# Mutations in a nanobody against a Cyanophyceae alkylated DNA repair dioxygenase

The target was an alkylated DNA repair dioxygenase from Cyanophyceae.

Target sequence: MPSGKLFNCQMTSCGELGWISDIKGYRYSETHPNGKSWIPMPEMINNLAKDLASQIGESAYHPQTCLINYYQKGGKLGLHQDNSEKNLKPAIISISLGDDAIFLMGGNKRNFPTQEILLKSGDILILHGNSRLAFHGIKKIIPGTSSLLRNGGRLNLTIRQVY

Starting nanobody sequence: QVQLQESGGGLEQAGDSLRLSCAASGLTSSNYLSGWFRQAPGKEREFVAYIFSKGGRTYYTNSVKGRFTISRDNAKNTVYLQMNSLKPEDTAVYYCARLNLDSSMINLRDLDYWGQGTQVTVSS

Here is the predicted structure of the unmutated complex.
Amino acid sequence: MPSGKLFNCQMTSCGELGWISDIKGYRYSETHPNGKSWIPMPEMINNLAKDLASQIGESAYHPQTCLINYYQKGGKLGLHQDNSEKNLKPAIISISLGDDAIFLMGGNKRNFPTQEILLKSGDILILHGNSRLAFHGIKKIIPGTSSLLRNGGRLNLTIRQVY
Amino acid sequence: QVQLQESGGGLEQAGDSLRLSCAASGLTSSNYLSGWFRQAPGKEREFVAYIFSKGGRTYYTNSVKGRFTISRDNAKNTVYLQMNSLKPEDTAVYYCARLNLDSSMINLRDLDYWGQGTQVTVSS
Repeated sequence: MPSGKLFNCQMTSCGELGWISDIKGYRYSETHPNGKSWIPMPEMINNLAKDLASQIGESAYHPQTCLINYYQKGGKLGLHQDNSEKNLKPAIISISLGDDAIFLMGGNKRNFPTQEILLKSGDILILHGNSRLAFHGIKKIIPGTSSLLRNGGRLNLTIRQVY
Repeated sequence: QVQLQESGGGLEQAGDSLRLSCAASGLTSSNYLSGWFRQAPGKEREFVAYIFSKGGRTYYTNSVKGRFTISRDNAKNTVYLQMNSLKPEDTAVYYCARLNLDSSMINLRDLDYWGQGTQVTVSS
């Protein structure tokens, strides 16, 4: 539910594709709504994702997008699935930066129980196989737990293959 | 049951070298991420180095790059950390850990199996 207007959470993308939400619905596009290409995915991020994916048996993993979420104090993100990709088999690789967050990890249906996982700056989560479509979210950000970001908050990078 | 045992810790002077070993038993998979972490007094445990059992890729935290080398001997189920040019800031309890990469959710900080730790103390 990436409607950042209602939840102290700003969103953008980088890479070959970016995620768009407008009156036409949710989709991935090669072109930003302003008519220009998305900012390229940093080479370090692309290479890290390919390395990690190859180690879990996804040697052909092609990082096409990196969704960037910035959470300020009071920021949260409700339980959701990452199911907008045309190919739902490739892993999702999530990198946490900045302040700590309480991550919610559920099952493949919204009403399944969730567990809380503390994510700290530098943490990497990979969802693949049976967990690829698990509901997940951010319960809250724990302010002041990192000095990495000048203005505080938490930055999350979610790398995906779309096609 | 997977068990990990560190060895090789001790008291060293700044600039010295030390080699840590982590022997594993009871492994149930051939696809592990192995790592070294460390925890200084009053600080949280931090990542030091990773090595993958397949392909042998390695990763290091910035403060140890060029000084520490992680390696493995898969036949002996042992992972090593060669620590050169030791600094007082390297003083910590060092833990080895392993993560089974066949799991569907992987958390690179919260690995599945941990050793009991070995103390490394570096005096100036």

All structures were modelled, and each effect on binding was computed from those models rather than measured.

## Glycine 56 to serine

Mutating the binder's glycine 56 to serine left the ranking essentially unchanged. Neither residue at this CDR2 position made steady contact with the target, although binder Ser104 stopped resting against target Asn130. The starting sequence remained the working design.

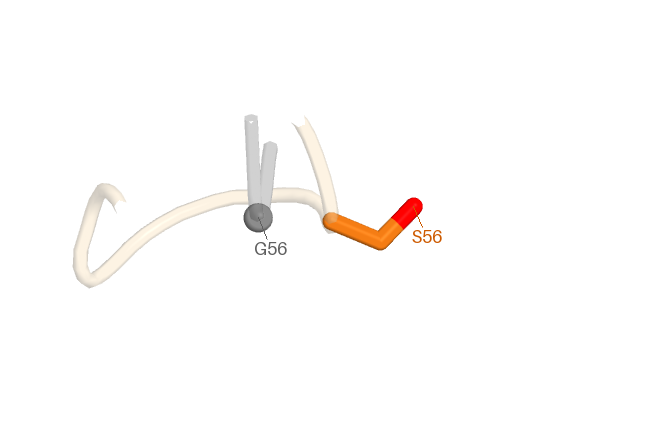
Glycine 56 (gray) to serine (orange), with no target residue (blue in close-ups) near enough to draw. These views use one predicted model apiece and draw its polar contacts as dashes; only those that persist from model to model count as bonds in the text.

## Isoleucine 106 to asparagine

Isoleucine 106 to asparagine, in CDR3, was predicted to diminish binding. Ile106 had paired its backbone with target strand residue Ile126 and packed against it. The candidate could not be placed confidently, perhaps because a polar amide suited that nonpolar neighbor poorly.

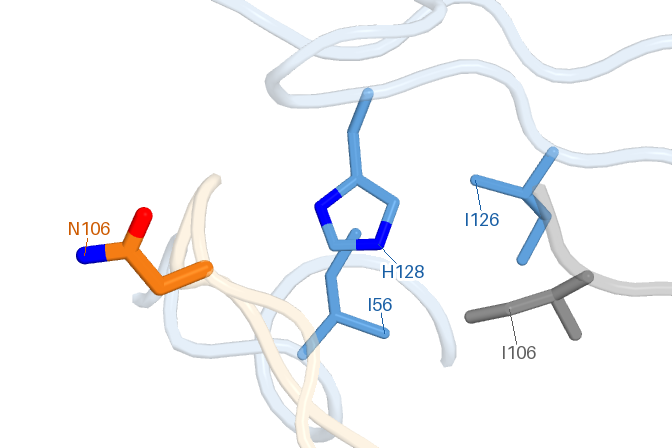
Isoleucine 106 to asparagine, overlaid on the earlier pose beside target Ile56, Ile126 and His128.

## Leucine 108 to valine

The candidate carrying leucine 108 to valine ranked far lower. In CDR3, Leu108 had both packed and shared a backbone hydrogen bond with target Ile124. No reliable pose emerged for valine, whose shorter, beta-branched side chain may have failed to fill that space.

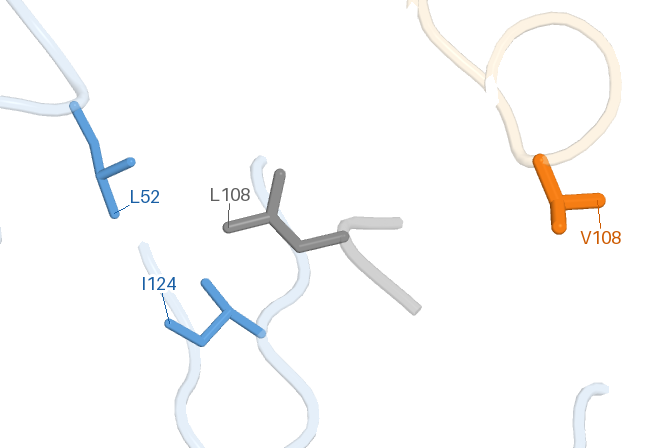
Leucine 108 to valine, overlaid on the earlier pose beside target Leu52 and Ile124.

## Glycine 55 to aspartate

Glycine 55 to aspartate was predicted to boost binding and entered the working design. Glycine had made no lasting contact, whereas Asp55 hydrogen-bonded to Gln55 on a target helix. Binder Lys54 also gained a hydrogen bond to the backbone of target Ser54. A carboxylate readily accepts hydrogen bonds from an amide, which plausibly helped anchor CDR2.

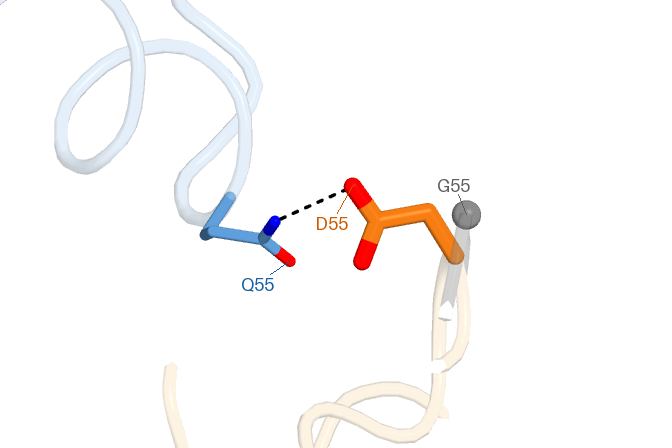
Glycine 55 to aspartate, beside target Gln55.

## Phenylalanine 52 to leucine

Changing phenylalanine 52 to leucine was expected to hurt badly. The CDR2 ring had lain against target Gln55, and without it the binder's placement became uncertain. Leucine is also hydrophobic, so the ring's size or flat face probably mattered.

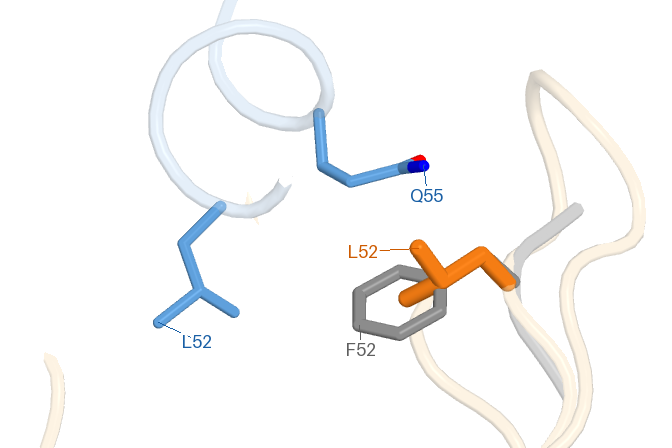
Phenylalanine 52 to leucine, overlaid on the earlier pose beside target Leu52 and Gln55.

## Isoleucine 106 to leucine

Isoleucine 106 to leucine ranked far lower than the working design. The backbone pairing and packing with target Ile126 gave way to an unreliable pose. Since these side chains differ only in branching, the position appeared sensitive to shape.

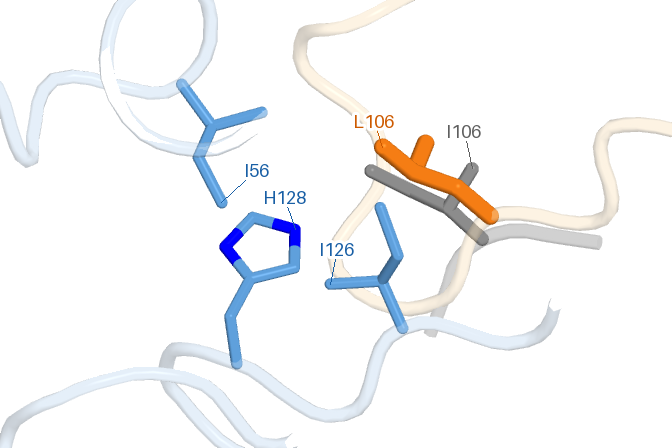
Isoleucine 106 to leucine, near target Ile56, Ile126 and His128.

## Aspartate 55 to serine and asparagine 107 to isoleucine

Together, aspartate 55 to serine and asparagine 107 to isoleucine were predicted to diminish binding. Ser55 kept the hydrogen bond to target Gln55, and Ile107 in CDR3 kept the packing against target Leu125. However, binder Lys54 lost its bond to target Ser54, and binder Ile106 its packing with target Ile126. Neither mutation could be blamed individually, and both were dropped.

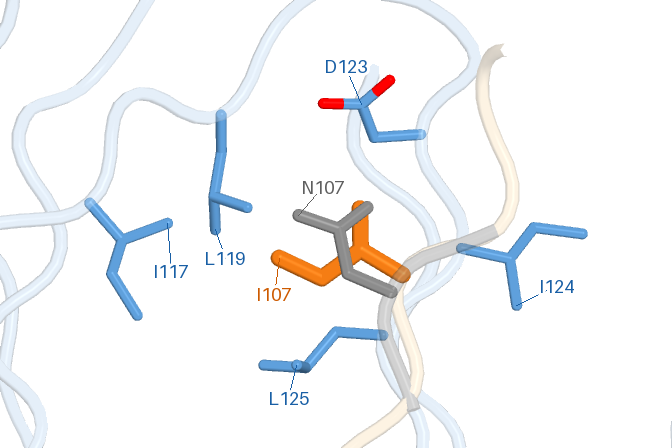
Asparagine 107 to isoleucine, near target Ile117, Leu119, Asp123 and Leu125.

## Lysine 54 to leucine

Lysine 54 to leucine made little difference to predicted binding, and lysine stayed. Leu54 gave up the hydrogen bond to the backbone of target Ser54 and only grazed that residue and Gln55, suggesting that this CDR2 bond contributed little.

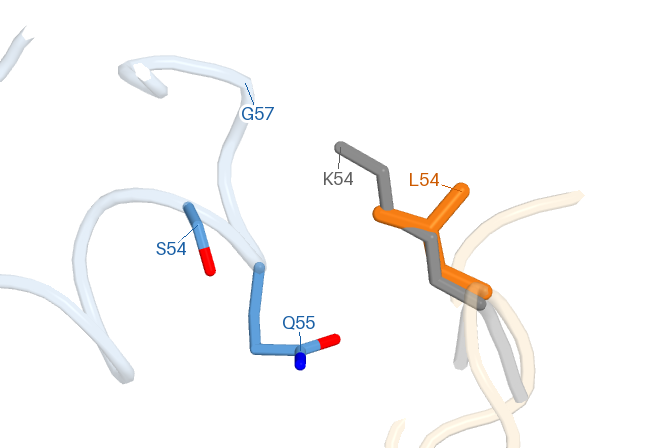
Lysine 54 to leucine, near target Ser54, Gln55 and Gly57.

## Isoleucine 106 to tyrosine

Isoleucine 106 to tyrosine was predicted to diminish binding sharply. Where isoleucine had paired and packed with target Ile126, tyrosine yielded no trustworthy pose. Its hydroxyl-bearing ring may have been hard to accommodate, but no contacts were available to confirm that.

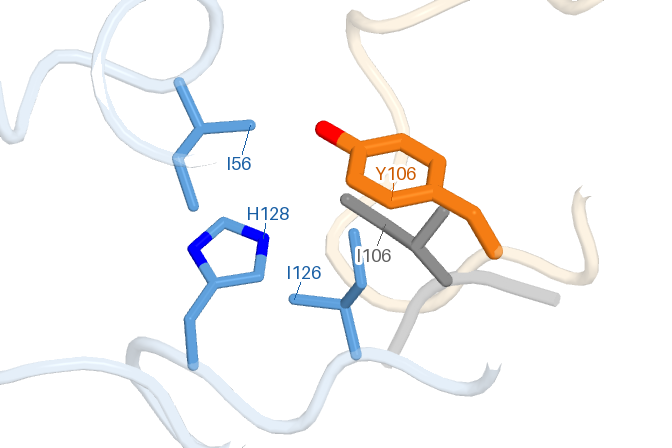
Isoleucine 106 to tyrosine, near target Ile56, Ile126 and His128.

## Arginine 109 to phenylalanine

With arginine 109 changed to phenylalanine, the candidate ranked much lower. This CDR3 arginine had formed a salt bridge with target Asp123, hydrogen-bonded to the backbone of target Leu118, and lain against target Lys120 and Asp123. A phenyl ring offers neither charge nor a hydrogen-bond donor, which likely explained why the pose became uncertain.

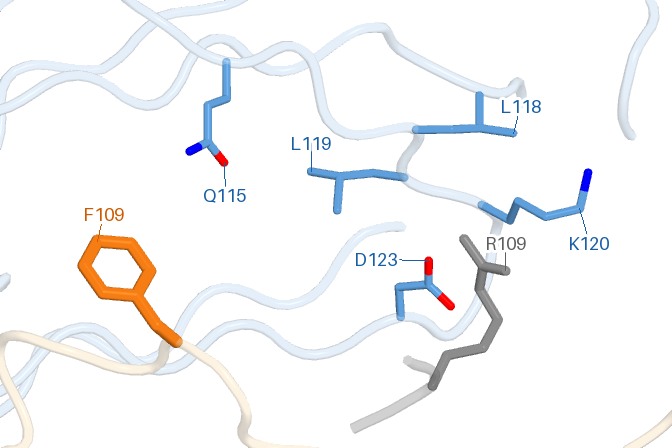
Arginine 109 to phenylalanine, overlaid on the earlier pose beside target Leu118, Lys120 and Asp123.

## Arginine 57 to leucine

Arginine 57 to leucine, in CDR2, was expected to help and was carried forward. Leu57 still packed against target Asp51, though the salt bridge to it disappeared, as did packing between binder Ile106 and target Ile126. The contacts alone did not explain the gain. Surface salt bridges often barely repay the cost of shedding water and ordering a flexible side chain, so leucine may have supplied the packing more cheaply.

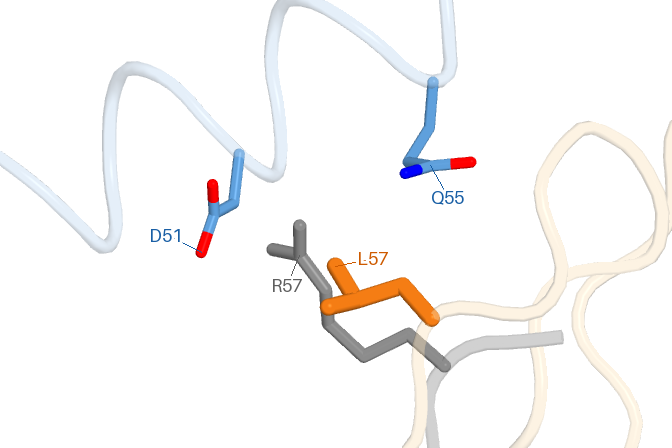
Arginine 57 to leucine, near target Asp51 and Gln55.

## Glycine 56 to serine and leucine 111 to methionine

The candidate combining glycine 56 to serine with leucine 111 to methionine ranked higher and became the working design. Neither position contacted the target steadily, before or after. Binder framework residue Glu44 regained a salt bridge with target Lys120 seen in the starting design, while binder Leu108 lost packing with target Leu52. Ser56 alone had been neutral in an earlier background, hinting at an indirect effect of Met111 in CDR3, but methionine was never tested separately.

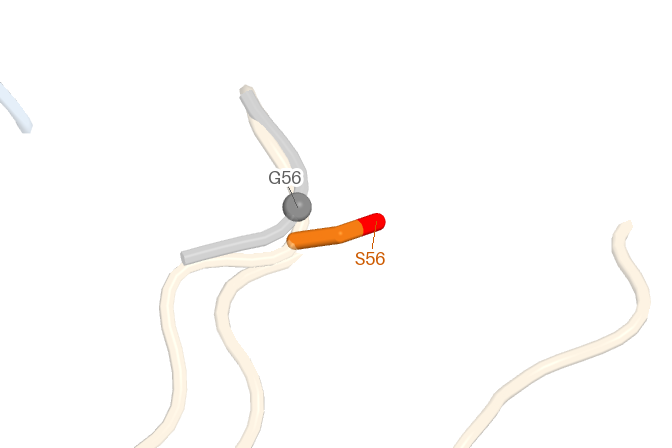
Glycine 56 to serine, with no target residue close enough to show.

## Leucine 57 to alanine

Trimming leucine 57 to alanine was expected to hurt. Packing against target Asp51 gave way to a faint touch on target Gln55, and binder Phe52 lost its packing with target Leu52. A methyl group seemed too small to cover this part of the helix.

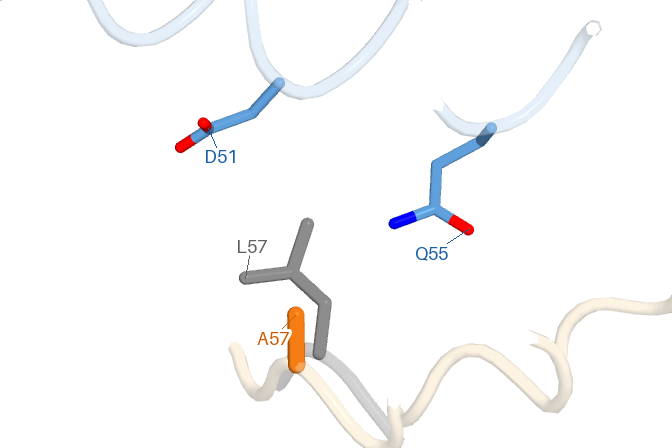
Leucine 57 to alanine, near target Asp51 and Gln55.

## Leucine 57 to aspartate

Leucine 57 to aspartate ranked lower, so leucine stayed. In place of packing against target Asp51, the mutation brought a second negative charge close to it, making repulsion a likely cause.

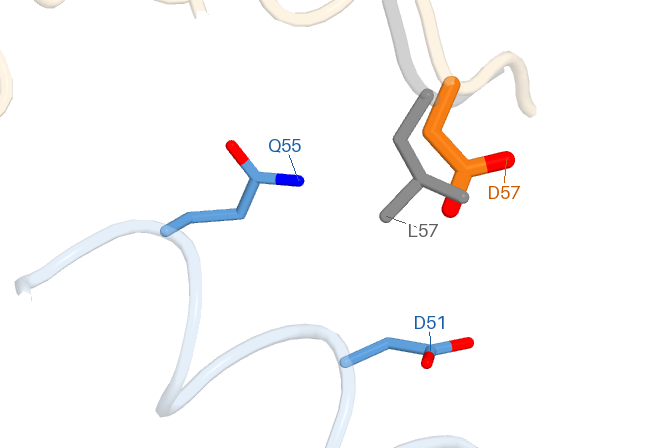
Leucine 57 to aspartate, near target Asp51 and Gln55.

## Asparagine 107 to leucine

Asparagine 107 to leucine was predicted to be neutral and was not kept. By this stage Asn107 only brushed the target's strands, whereas Leu107 settled against target Leu119 and Asp123. The closer packing brought no evident benefit.

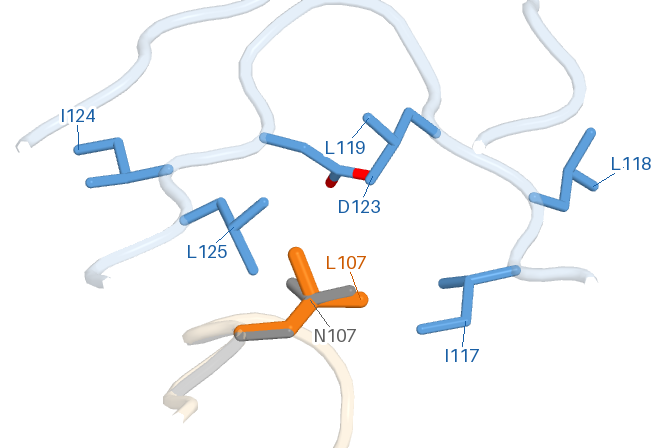
Asparagine 107 to leucine, near target Ile117, Leu119, Asp123 and Leu125.

## Serine 103 to asparagine and asparagine 107 to tryptophan

Pairing serine 103 to asparagine with asparagine 107 to tryptophan, both in CDR3, was predicted to diminish binding. Asn103 preserved a backbone hydrogen bond to target His128. Trp107 replaced glancing contacts with packing against target Ile117, Leu119 and Leu125 and a hydrogen bond to target Asp123. Binder Ser104, however, lost its packing with target Gly129. The loop may have shifted unfavorably, though the two mutations' effects could not be separated.

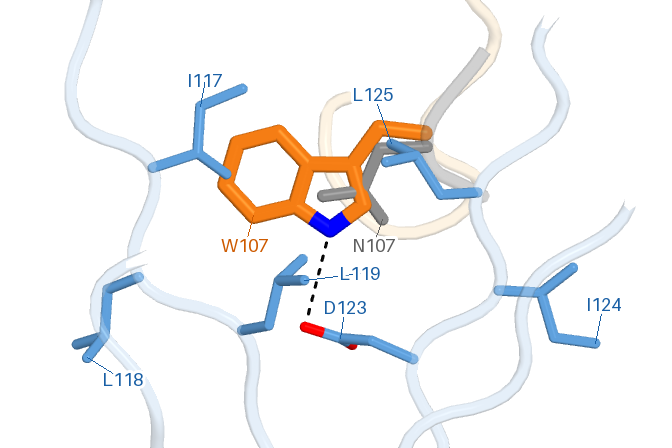
Asparagine 107 to tryptophan, near target Ile117, Leu119, Asp123 and Leu125.

## Isoleucine 106 to phenylalanine

Isoleucine 106 to phenylalanine ranked about level with the working design and was not adopted. Phe106 retained the backbone bond with target Ile126 and added packing against target Ile56 and Ile126, while binder Asn107 gained packing and a hydrogen bond with target Asp123. Bulk alone therefore seemed unlikely to explain the tyrosine result, although the working design had changed in between.

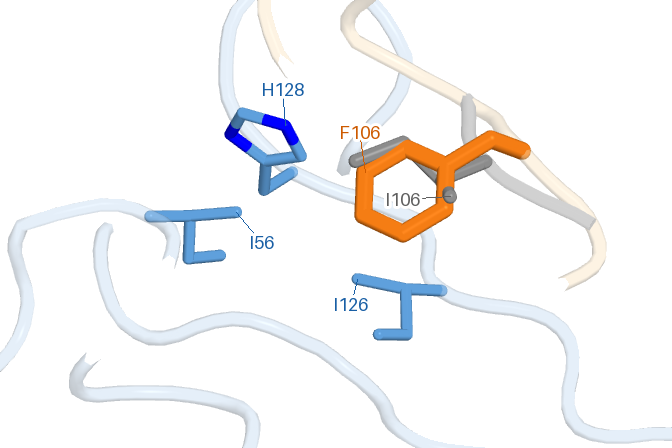
Isoleucine 106 to phenylalanine, near target Ile56, Ile126 and His128.

## The final design

The best design carried glycine 55 to aspartate, glycine 56 to serine, arginine 57 to leucine and leucine 111 to methionine. It ranked far higher than the start, with a confidently predicted interface.

Final sequence: QVQLQESGGGLEQAGDSLRLSCAASGLTSSNYLSGWFRQAPGKEREFVAYIFSKDSLTYYTNSVKGRFTISRDNAKNTVYLQMNSLKPEDTAVYYCARLNLDSSMINLRDMDYWGQGTQVTVSS

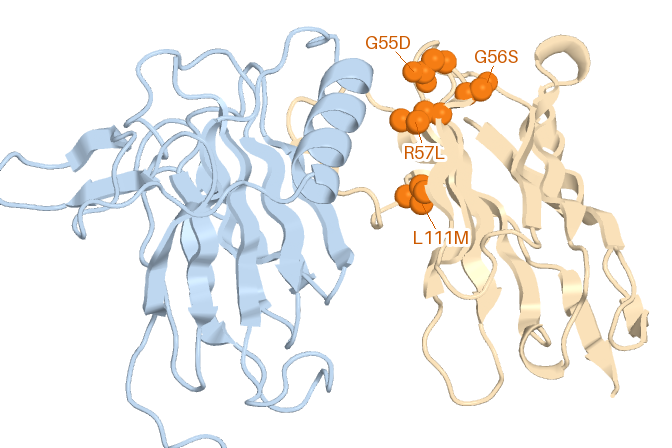
The final complex, with the target pale blue, the binder pale orange and the mutated side chains as orange spheres.

## What the predictions favored

The predictions favored a CDR3 running along a target strand, with binder Ser104, Ile106 and Leu108 pairing backbones with target His128, Ile126 and Ile124. Position 106 suited isoleucine and tolerated phenylalanine, 108 preferred leucine, and 109 favored arginine opposite target Asp123. Binder Met105, never varied, covered a hydrophobic patch of target Met105, Ile117, Leu125 and Leu127.

Against the target helix, the favored CDR2 had an aromatic ring at 52, a hydrogen-bonding aspartate at 55 and a sizeable nonpolar leucine at 57. Binder Asn31, Glu44 and Tyr59 added polar contacts but went untested. Ser56 and Met111 were expected to help as a pair.

The models argued against asparagine, leucine or tyrosine at binder position 106, valine at 108, phenylalanine at 109, leucine at 52, and a tiny or acidic residue at 57. No candidate with a more hydrophobic residue at 107 ranked higher, so extra contacts alone were a poor guide to predicted binding.